# Mutating a minibinder against a hemerythrin family protein

The target was a cation-binding hemerythrin HHE family protein from Candidatus Accumulibacter.

Target sequence: MPANVIIILLINELHEMAGKIRENGRNSRLQTKRPGVYPQTYWTDDTMASLVWSAALEIGHTEIDNDHRAMVGLLNRLQEASERSDRLATQAVLVELETLTRDHFAREEQLMLDIHYEFSARHQKEHVHLFDEVRAQIEEMNEGIVSAAAIAGFIKRWLIDHVETSDRQLATALARWRSNPL

Starting binder sequence: SEAERRRRAFMAYLRELQRLAGKARRAYRSGDYDTARYYLNEIIRAMRRHGREQGSPEALQNARDLHAALND

The two are predicted to dock like this:
């Protein structure tokens, strides 16, 4: 299929999805304004994702699993500091999170180099994309447009998707490489 | 050649849109509309970047149209 046809079809799909999300967001906002009804699924998912993260989302590589667990812990701390309006704690946690995330991505990227990982370029683009988006959201936070808690929620969702797709693929390749290291 | 560089840039752009759209679609199908909205915003940003870097008025217009569809 020619690339110009592919992009036209993709853009049309994205427009349809965007319209449905916009209308659903309006309905959700109206629904969440009802007294005593809050989307408990989101709270339960965030809370259970943090607890289940330690057990359910491990990919079988000790250093990577430790990094992911530490990142979730920092994201929970960021959300809590933001919710209590503790600006100093918020900034301190953001610095810790940046350092851990950078070191974690460097560790993954070194592993990809060590095994000549076929999908390293795509995996690295996901890492760059997170940093670019978080930088943009921090600018919005400094302008008062988005909270640090919202940034924490975004990073948690990004991390779950990244772990369940790209990191599991890498873990499979690492396990194969260990069985045949040359 | 400049034409070959522009073609490679467009193909890289298309692959990036396809990847982000796949993530948005998966989130949308699972009812995670916040995550789907996030990836649609990432697509808008990718369109803007491509439009600025390659001088593509079509990419810039696509970004404006998608932003309007998501927020209007």
């Amino acid at each position: 299929m020619p690339a110009n046809v592919i992009i036209i079809l993709l853009i049309n799909e994205l427009h349809e999805m965007a319209g449905k999300i916009r209308e659903n967001g309006r309905n959700s906002r109206l629904q969440t304004k009802r007294p005593g009804v809050y989307p408990q699924t989101y709270w339960t998912d965030d809370t259970m994702a943090s607890l289940v993260w330690s057990a359910a989302l491990e990919i079988g590589h000790t250093e990577i699993d430790n990094d992911h667990r530490a990142m979730v812990g920092l994201l929970n701390r960021l959300q809590e500091a933001s919710e209590r309006s503790d600006r100093l704690a918020t900034q301190a946690v953001l610095v810790e999170l940046e350092t851990l995330t950078r070191d974690h991505f460097a560790r993954e990227e070194q592993l990809m180099l060590d095994i000549h990982y076929e999908f390293s370029a795509r995996h690295q683009k996901e890492h760059v994309h997170l940093f670019d988006e978080v930088r943009a959201q921090i600018e919005e936070m400094n302008e008062g447009i988005v909270s640090a808690a919202a940034i924490a929620g975004f990073i948690k969702r990004w991390l779950i998707d990244h772990v369940e797709t790209s990191d599991r693929q890498l873990a499979t390749a690492l396990a194969r490489w260990r069985s045949n290291p040359l | 050649s400049e034409a070959e560089r522009r073609r490679r840039a467009f193909m890289a752009y298309l692959r990036e849109l396809q990847r982000l759209a796949g993530k948005a679609r998966r989130a949308y199908r699972s009812g995670d509309y916040d995550t789907a909205r996030y990836y649609l915003n990432e697509i808008i940003r990718a369109m803007r970047r491509h439009g600025r870097e390659q001088g593509s008025p079509e990419a810039l217009q696509n970004a404006r149209d998608l932003h309007a569809a998501l927020n209007d």

All structures and binding outcomes here were predicted by computation, and none was measured.

## Round 1: N41Q, Q54N, H67Y

Swapped into the starting binder, N41Q, Q54N and H67Y did not appreciably alter predicted binding. The pose shifted, but none of these positions, on helices 2 and 3, held a steady target contact before or after. The starting binder remained the working design.

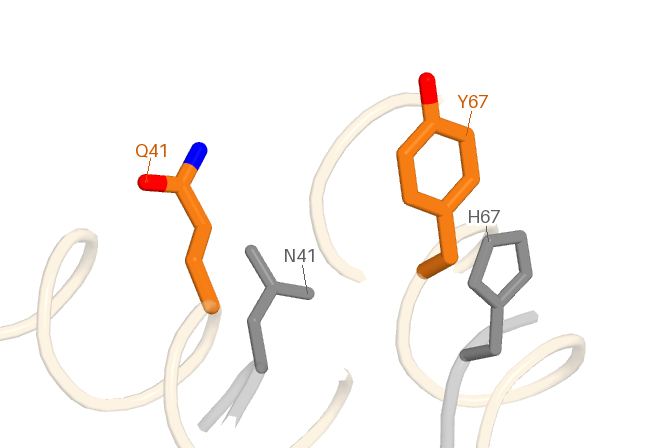
H67Y and N41Q, with old side chains gray and new ones orange; target residues, blue elsewhere, are too distant to appear. Only one of the repeated predictions is pictured each time, with dashes for its possible hydrogen bonds; only those that persist from model to model count as bonds in the text.

## Round 2: K23R, A36W, L70K

K23R, A36W and L70K in the binder greatly weakened predicted binding and were dropped. Originally, binder Lys23 paired with target Asp161, Ala36 grazed target Ile21, and Leu70 rested against target Ala18 and Ile21. The variant could not be placed reliably, so crowding by tryptophan or burial of lysine's charge remained guesses.

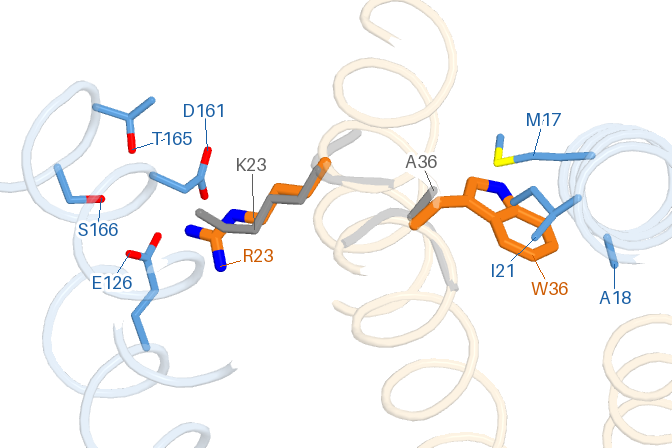
A36W and K23R laid onto the earlier pose, near target Met17, Ile21 and Asp161.

## Round 3: D34S, N71Y

According to the structural model, D34S and N71Y increased binding, and both entered the working design. On binder helix 2, Ser34 hydrogen-bonded to target Gln137, where aspartate had lacked a partner. Position 71 still only brushed target Arg22. The pose shifted and the backbone of binder Ala68 bonded to that arginine, so the benefit may have been partly indirect.

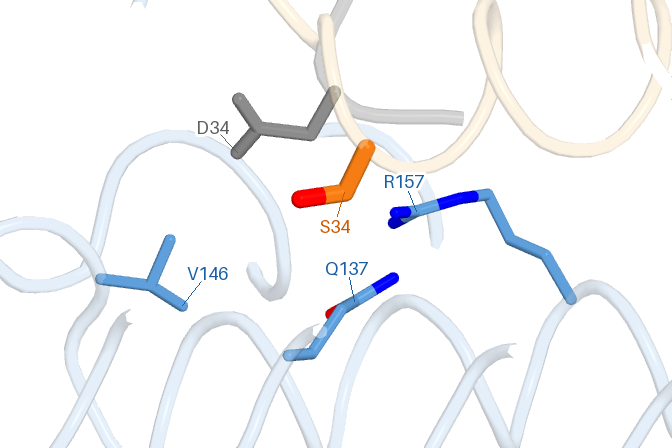
D34S with target Gln137, Val146 and Arg157.

## Round 4: G31M, M47W

Judged against the working design, the G31M and M47W variant's predicted hold was far looser, and it was discarded. Binder loop position 31 stayed unengaged, while Trp47 met target Ile11 as methionine had. However, the pose moved, and binder Met11, Tyr13 and Leu17 lost contacts at target Ala3 and Ile7. The bulky indole may have levered helix 1 away.

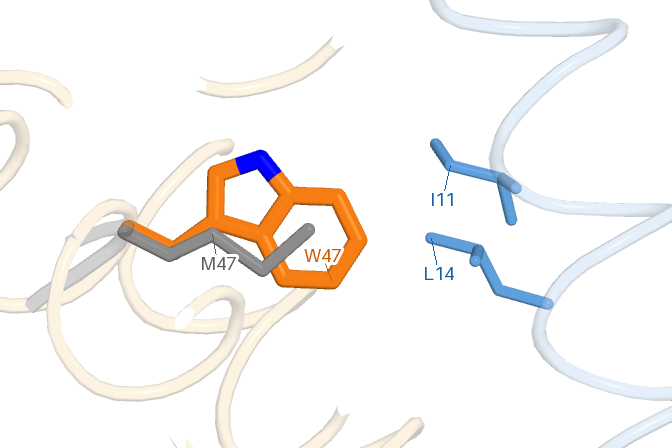
M47W by target Ile11 and Leu14, with the old binder laid onto the new pose.

## Round 5: R37M, L66G

In our computational screen, R37M with L66G was predicted to weaken binding sharply and was not kept. Binder position 37 traded salt bridges to target Glu133 and Glu140 for nonpolar contact with target Ile21. On helix 3, Gly66 lost leucine's contact with target Leu14, and glycine also tends to destabilize helices. New contacts in the shifted pose apparently could not compensate.

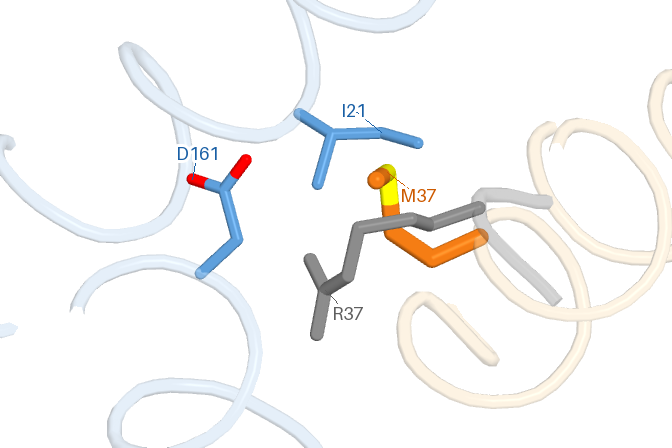
R37M by target Ile21 and Asp161, with the old binder laid onto the new pose.

## Round 6: F10D, R52N

Introduced into the working design, F10D and R52N severely impaired modelled binding and were rejected. Binder Phe10 had covered target Ala3 and Ile7. Aspartate, poorly suited to that hydrophobic patch, made no lasting contact, and neighbouring Met11 also left target Ala3. Position 52 was unengaged either way, making F10D the likelier cause.

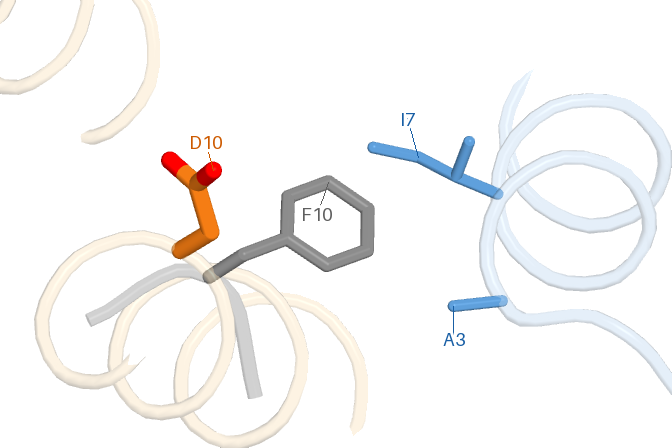
F10D with target Ala3 and Ile7.

## Round 7: L40R, L66F

L40R and L66F in the binder drastically weakened computed binding, so both leucines stayed. Binder Leu40 had nestled among target Leu14, Met17 and Ala18, with Leu66 also against target Leu14. No dependable pose emerged. A buried arginine would plausibly be costly here, though phenylalanine's bulk could also have interfered.

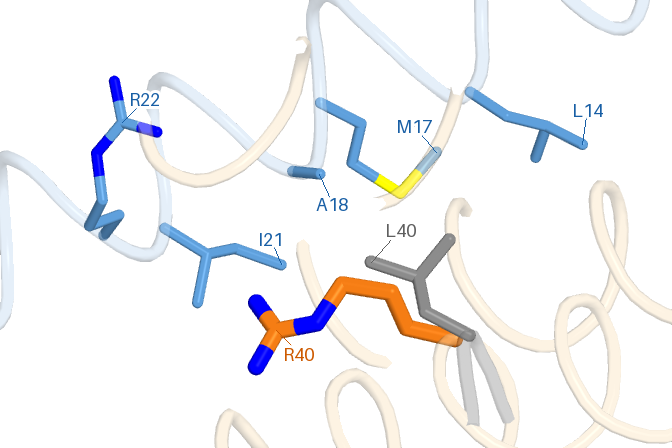
L40R laid onto the earlier pose, among target Leu14, Met17 and Ala18.

## Round 8: Y28F, Y33L

According to the model, Y28F and Y33L left binding essentially unaffected. Binder Phe28 kept tyrosine's contacts with target Met17, Lys20 and Ile21, suggesting that the ring mattered more than its hydroxyl. Binder Leu33 still reached target Asn24 but no longer Ile21. The working design retained both tyrosines.

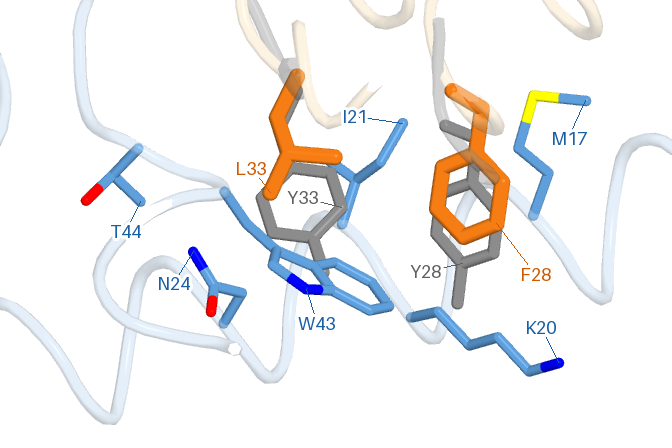
Y28F and Y33L with target Met17, Lys20, Ile21 and Asn24.

## Round 9: E42R, H67Y, D72Q

Compared with the working design, the E42R, H67Y and D72Q variant had a firmer predicted hold and replaced it. Binder positions 42 and 72 lost hydrogen bonds to target His129 and Arg26, and the new residues only skimmed target Glu133, Arg157 and Arg22, respectively.

The gain may instead have come from the shifted pose, in which binder Asp32 formed a salt bridge with target Lys125, while binder Ser34 and Thr35 settled against target Glu126 and His129.

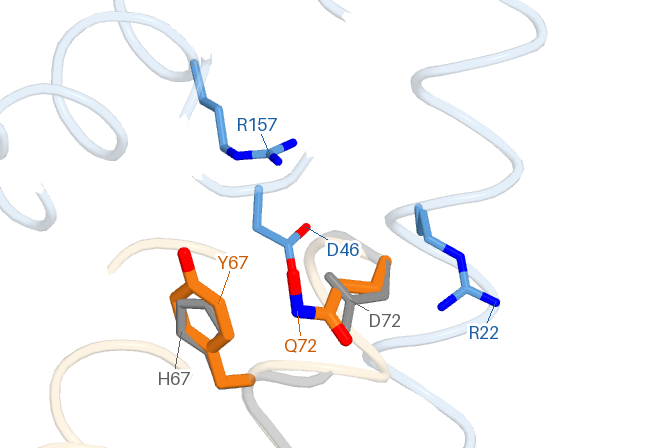
D72Q and H67Y by target Arg22 and Arg157, with the old binder laid onto the new pose.

## Round 10: N41Q, E53R

In the screen, N41Q with E53R was predicted to weaken binding greatly, and neither was kept. On binder helix 2, Asn41 had touched target Glu133, whereas the longer glutamine lay against target Phe154. Position 53 had no stable partner in either form. These contacts did not explain so large a loss.

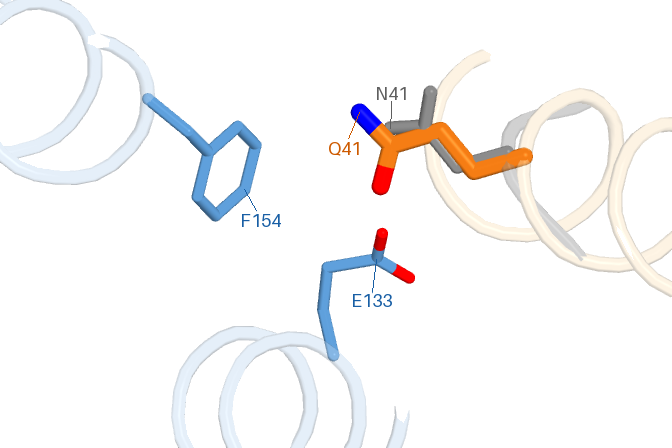
N41Q with target Glu133 and Phe154.

## Round 11: N41Q, N62Q

Swapped into the working design, N41Q and N62Q strongly impaired predicted binding and were set aside. Binder Gln41 stayed against target Glu133 and even hydrogen-bonded to it, while Gln62 on helix 3 preserved the contact with target Ile11. The contacts offered no clear cause, and an added hydrogen bond proved no guarantee of improvement.

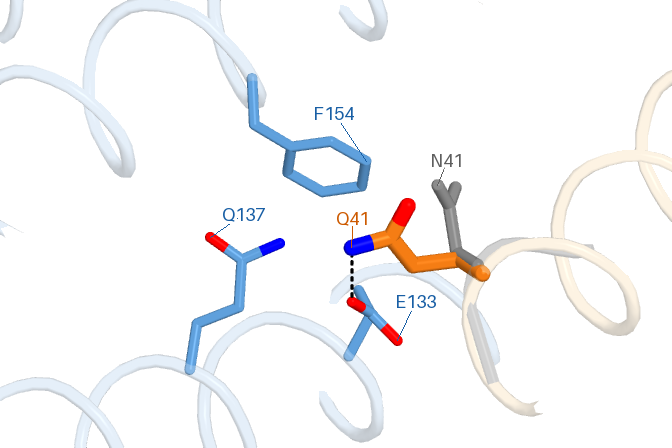
N41Q with target Glu133, Gln137 and Phe154.

## Round 12: N41H, N62Q

N41H and N62Q in the binder strengthened predicted binding, and both were carried forward. Binder His41 touched target Glu133 and Phe154 together, while Gln62 stayed on target Ile11. Only position 41 differed from round 11, which isolated histidine's advantage over glutamine. Its compact, polar ring may suit a site bordered by acidic and aromatic side chains.

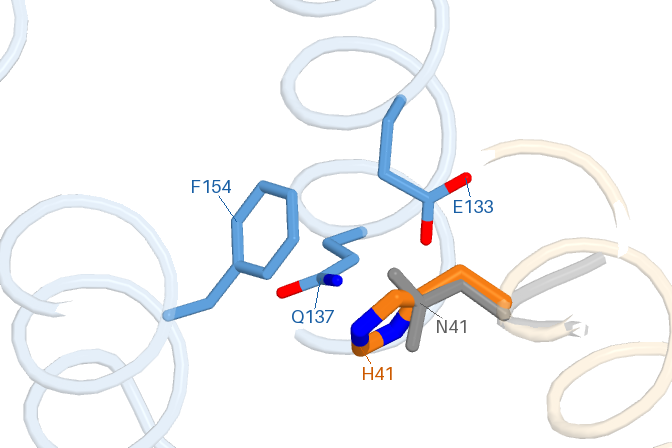
N41H with target Glu133, Gln137 and Phe154.

## Round 13: A24K, R37E

According to the structural model, A24K and R37E decreased binding steeply, and the working design stood. Binder Lys24 paired with target Glu13 but lost alanine's contact with target Met17. Binder Glu37 paired with target Arg22, yet sat near target Asp161, arginine's former salt-bridge partner. Charge repulsion and added bulk probably outweighed the new pairings.

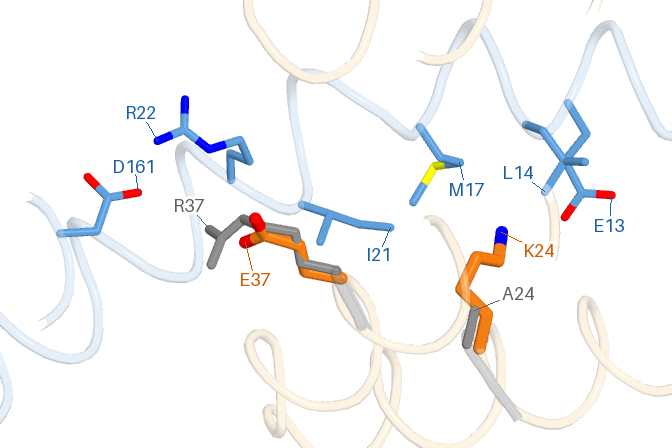
A24K and R37E with target Glu13, Met17, Arg22 and Asp161.

## Round 14: Y38H, R42N

Against the working design, the Y38H and R42N variant's modelled hold was much looser, and it was dropped. Binder Tyr38 had leaned on target His129 and Asp132, hydrogen-bonding to the latter, while Arg42 had merely grazed target Glu133. Neither replacement held a contact, and nearby helix 2 interactions disappeared too. Histidine may have been too short to replace tyrosine.

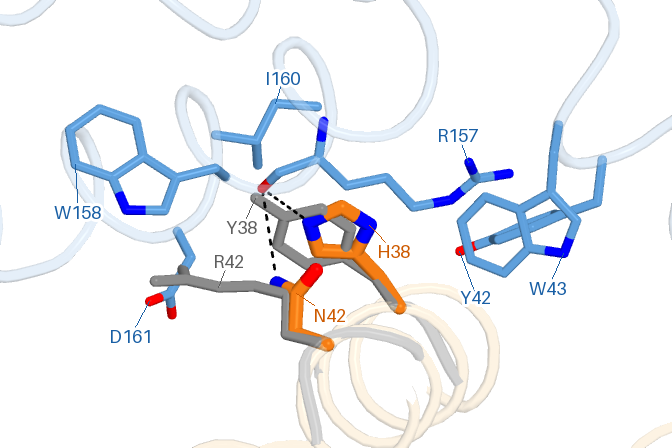
Y38H and R42N by target Trp43, Arg157 and Asp161, with the old binder laid onto the new pose.

## Round 15: H41Q, R52V, Y67P

H41Q, R52V and Y67P were together predicted to weaken binding severely and were discarded. Binder His41 had touched target Glu133 and Phe154, Arg52 had paired with target Glu143 and lain along target Ile145, and Tyr67 had hydrogen-bonded to target Arg157. All these contacts vanished as the pose shifted. Proline may also have distorted helix 3.

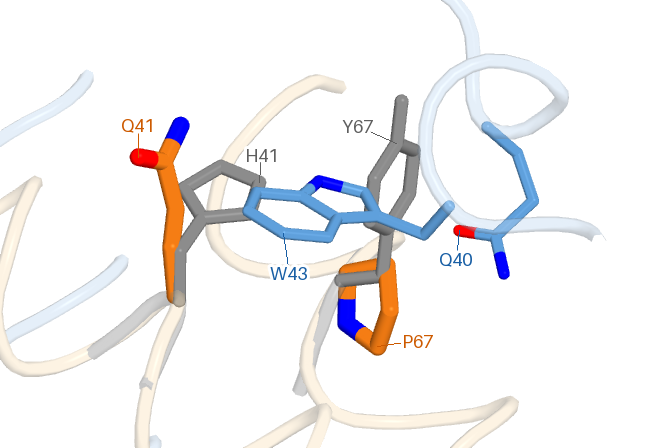
H41Q and Y67P by target Gln40 and Trp43, with the old binder laid onto the new pose.

## Round 16: A21Y, R48G

Placed in the working design, A21Y and R48G heavily impaired computed binding and were not retained. Binder Tyr21 reached beyond target Leu10 to Glu13, Leu14 and Met17, but the pose moved and binder Arg25 lost its salt bridge to target Glu13. Binder Gly48 gave up arginine's pairing with target Glu140 and contact with target Val146. Either mutation could have been responsible.

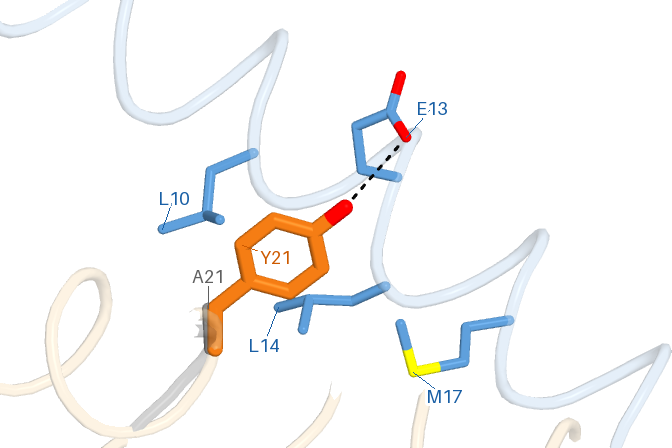
A21Y by target Leu10, Glu13 and Met17, with the old binder laid onto the new pose.

## Round 17: A21I, A24K, L70I

A21I, A24K and L70I in the binder greatly weakened predicted binding and were rejected. Binder Ile21 and Lys24 both reached target Leu14, and the lysine paired with target Glu13. However, binder Leu40 lost target Leu14 and Met17, and position 70 now only brushed target Ala18. The larger helix 1 residues may have displaced existing hydrophobic packing.

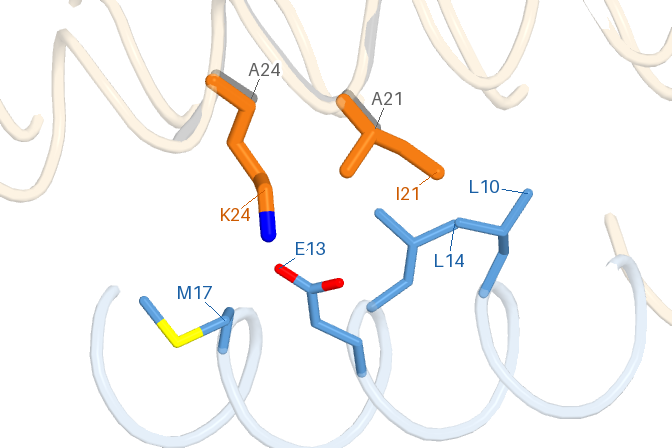
A21I and A24K with target Leu10, Glu13, Leu14 and Met17.

## Round 18: Y33L, H41F

According to the model, Y33L and H41F decreased binding sharply, and neither was adopted. Binder Leu33 again lost target Ile21. Binder Phe41 lay against target Asp132, Glu133 and Ala136, leaving Phe154, while binder Asp32 and Thr35 released target Lys125. Y33L had been tolerated in round 8, albeit in an earlier pose, so a nonpolar ring among acidic residues seemed the likelier problem.

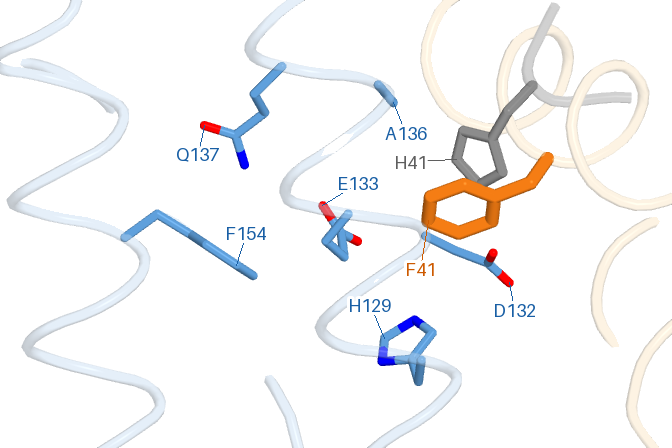
H41F with target Asp132, Glu133, Ala136 and Phe154.

## The final design

The best design came from round 12 and was predicted to bind far better than the start. It carried D34S, N41H, E42R, N62Q, H67Y, N71Y and D72Q.

Final binder sequence: SEAERRRRAFMAYLRELQRLAGKARRAYRSGDYSTARYYLHRIIRAMRRHGREQGSPEALQQARDLYAALYQ

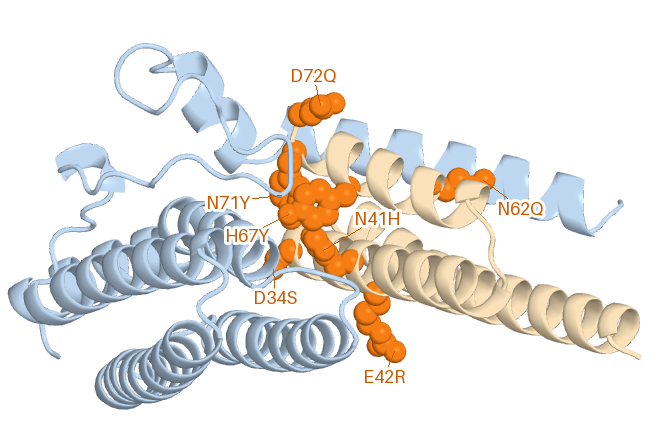
The final complex, with the target pale blue, the binder pale orange and side chains that differ from the start as orange spheres.

## What this target wants from a binder

The predictions favored hydrophobic cover along the target helix from Ala3 to Ile21. Binder Phe10, Leu14, Leu17, Leu40, Met47, Leu66 and Leu70 supplied much of it, together with tyrosine or phenylalanine at position 28 and small alanines at 21 and 24.

On the target's more polar surface, they favored matched charges and hydrogen bonds. Binder Asp32 faced target Lys125, and binder Arg37, Arg45, Arg48 and Arg52 paired with target Asp161, Glu133, Glu140 and Glu143, respectively. Binder Tyr38 and Tyr67 bonded to target Asp132 and Arg157. The most direct evidence was for histidine over glutamine at binder position 41.

Because mutations came in groups, the warnings are inferences. The predictions favored keeping charge out of binder positions 10, 40 and 70, extra bulk out of 21, 24 and 47, and glycine and proline out of the contacting helices. They also favored preserving the arginine salt bridges and avoiding new contacts that came at the cost of established packing.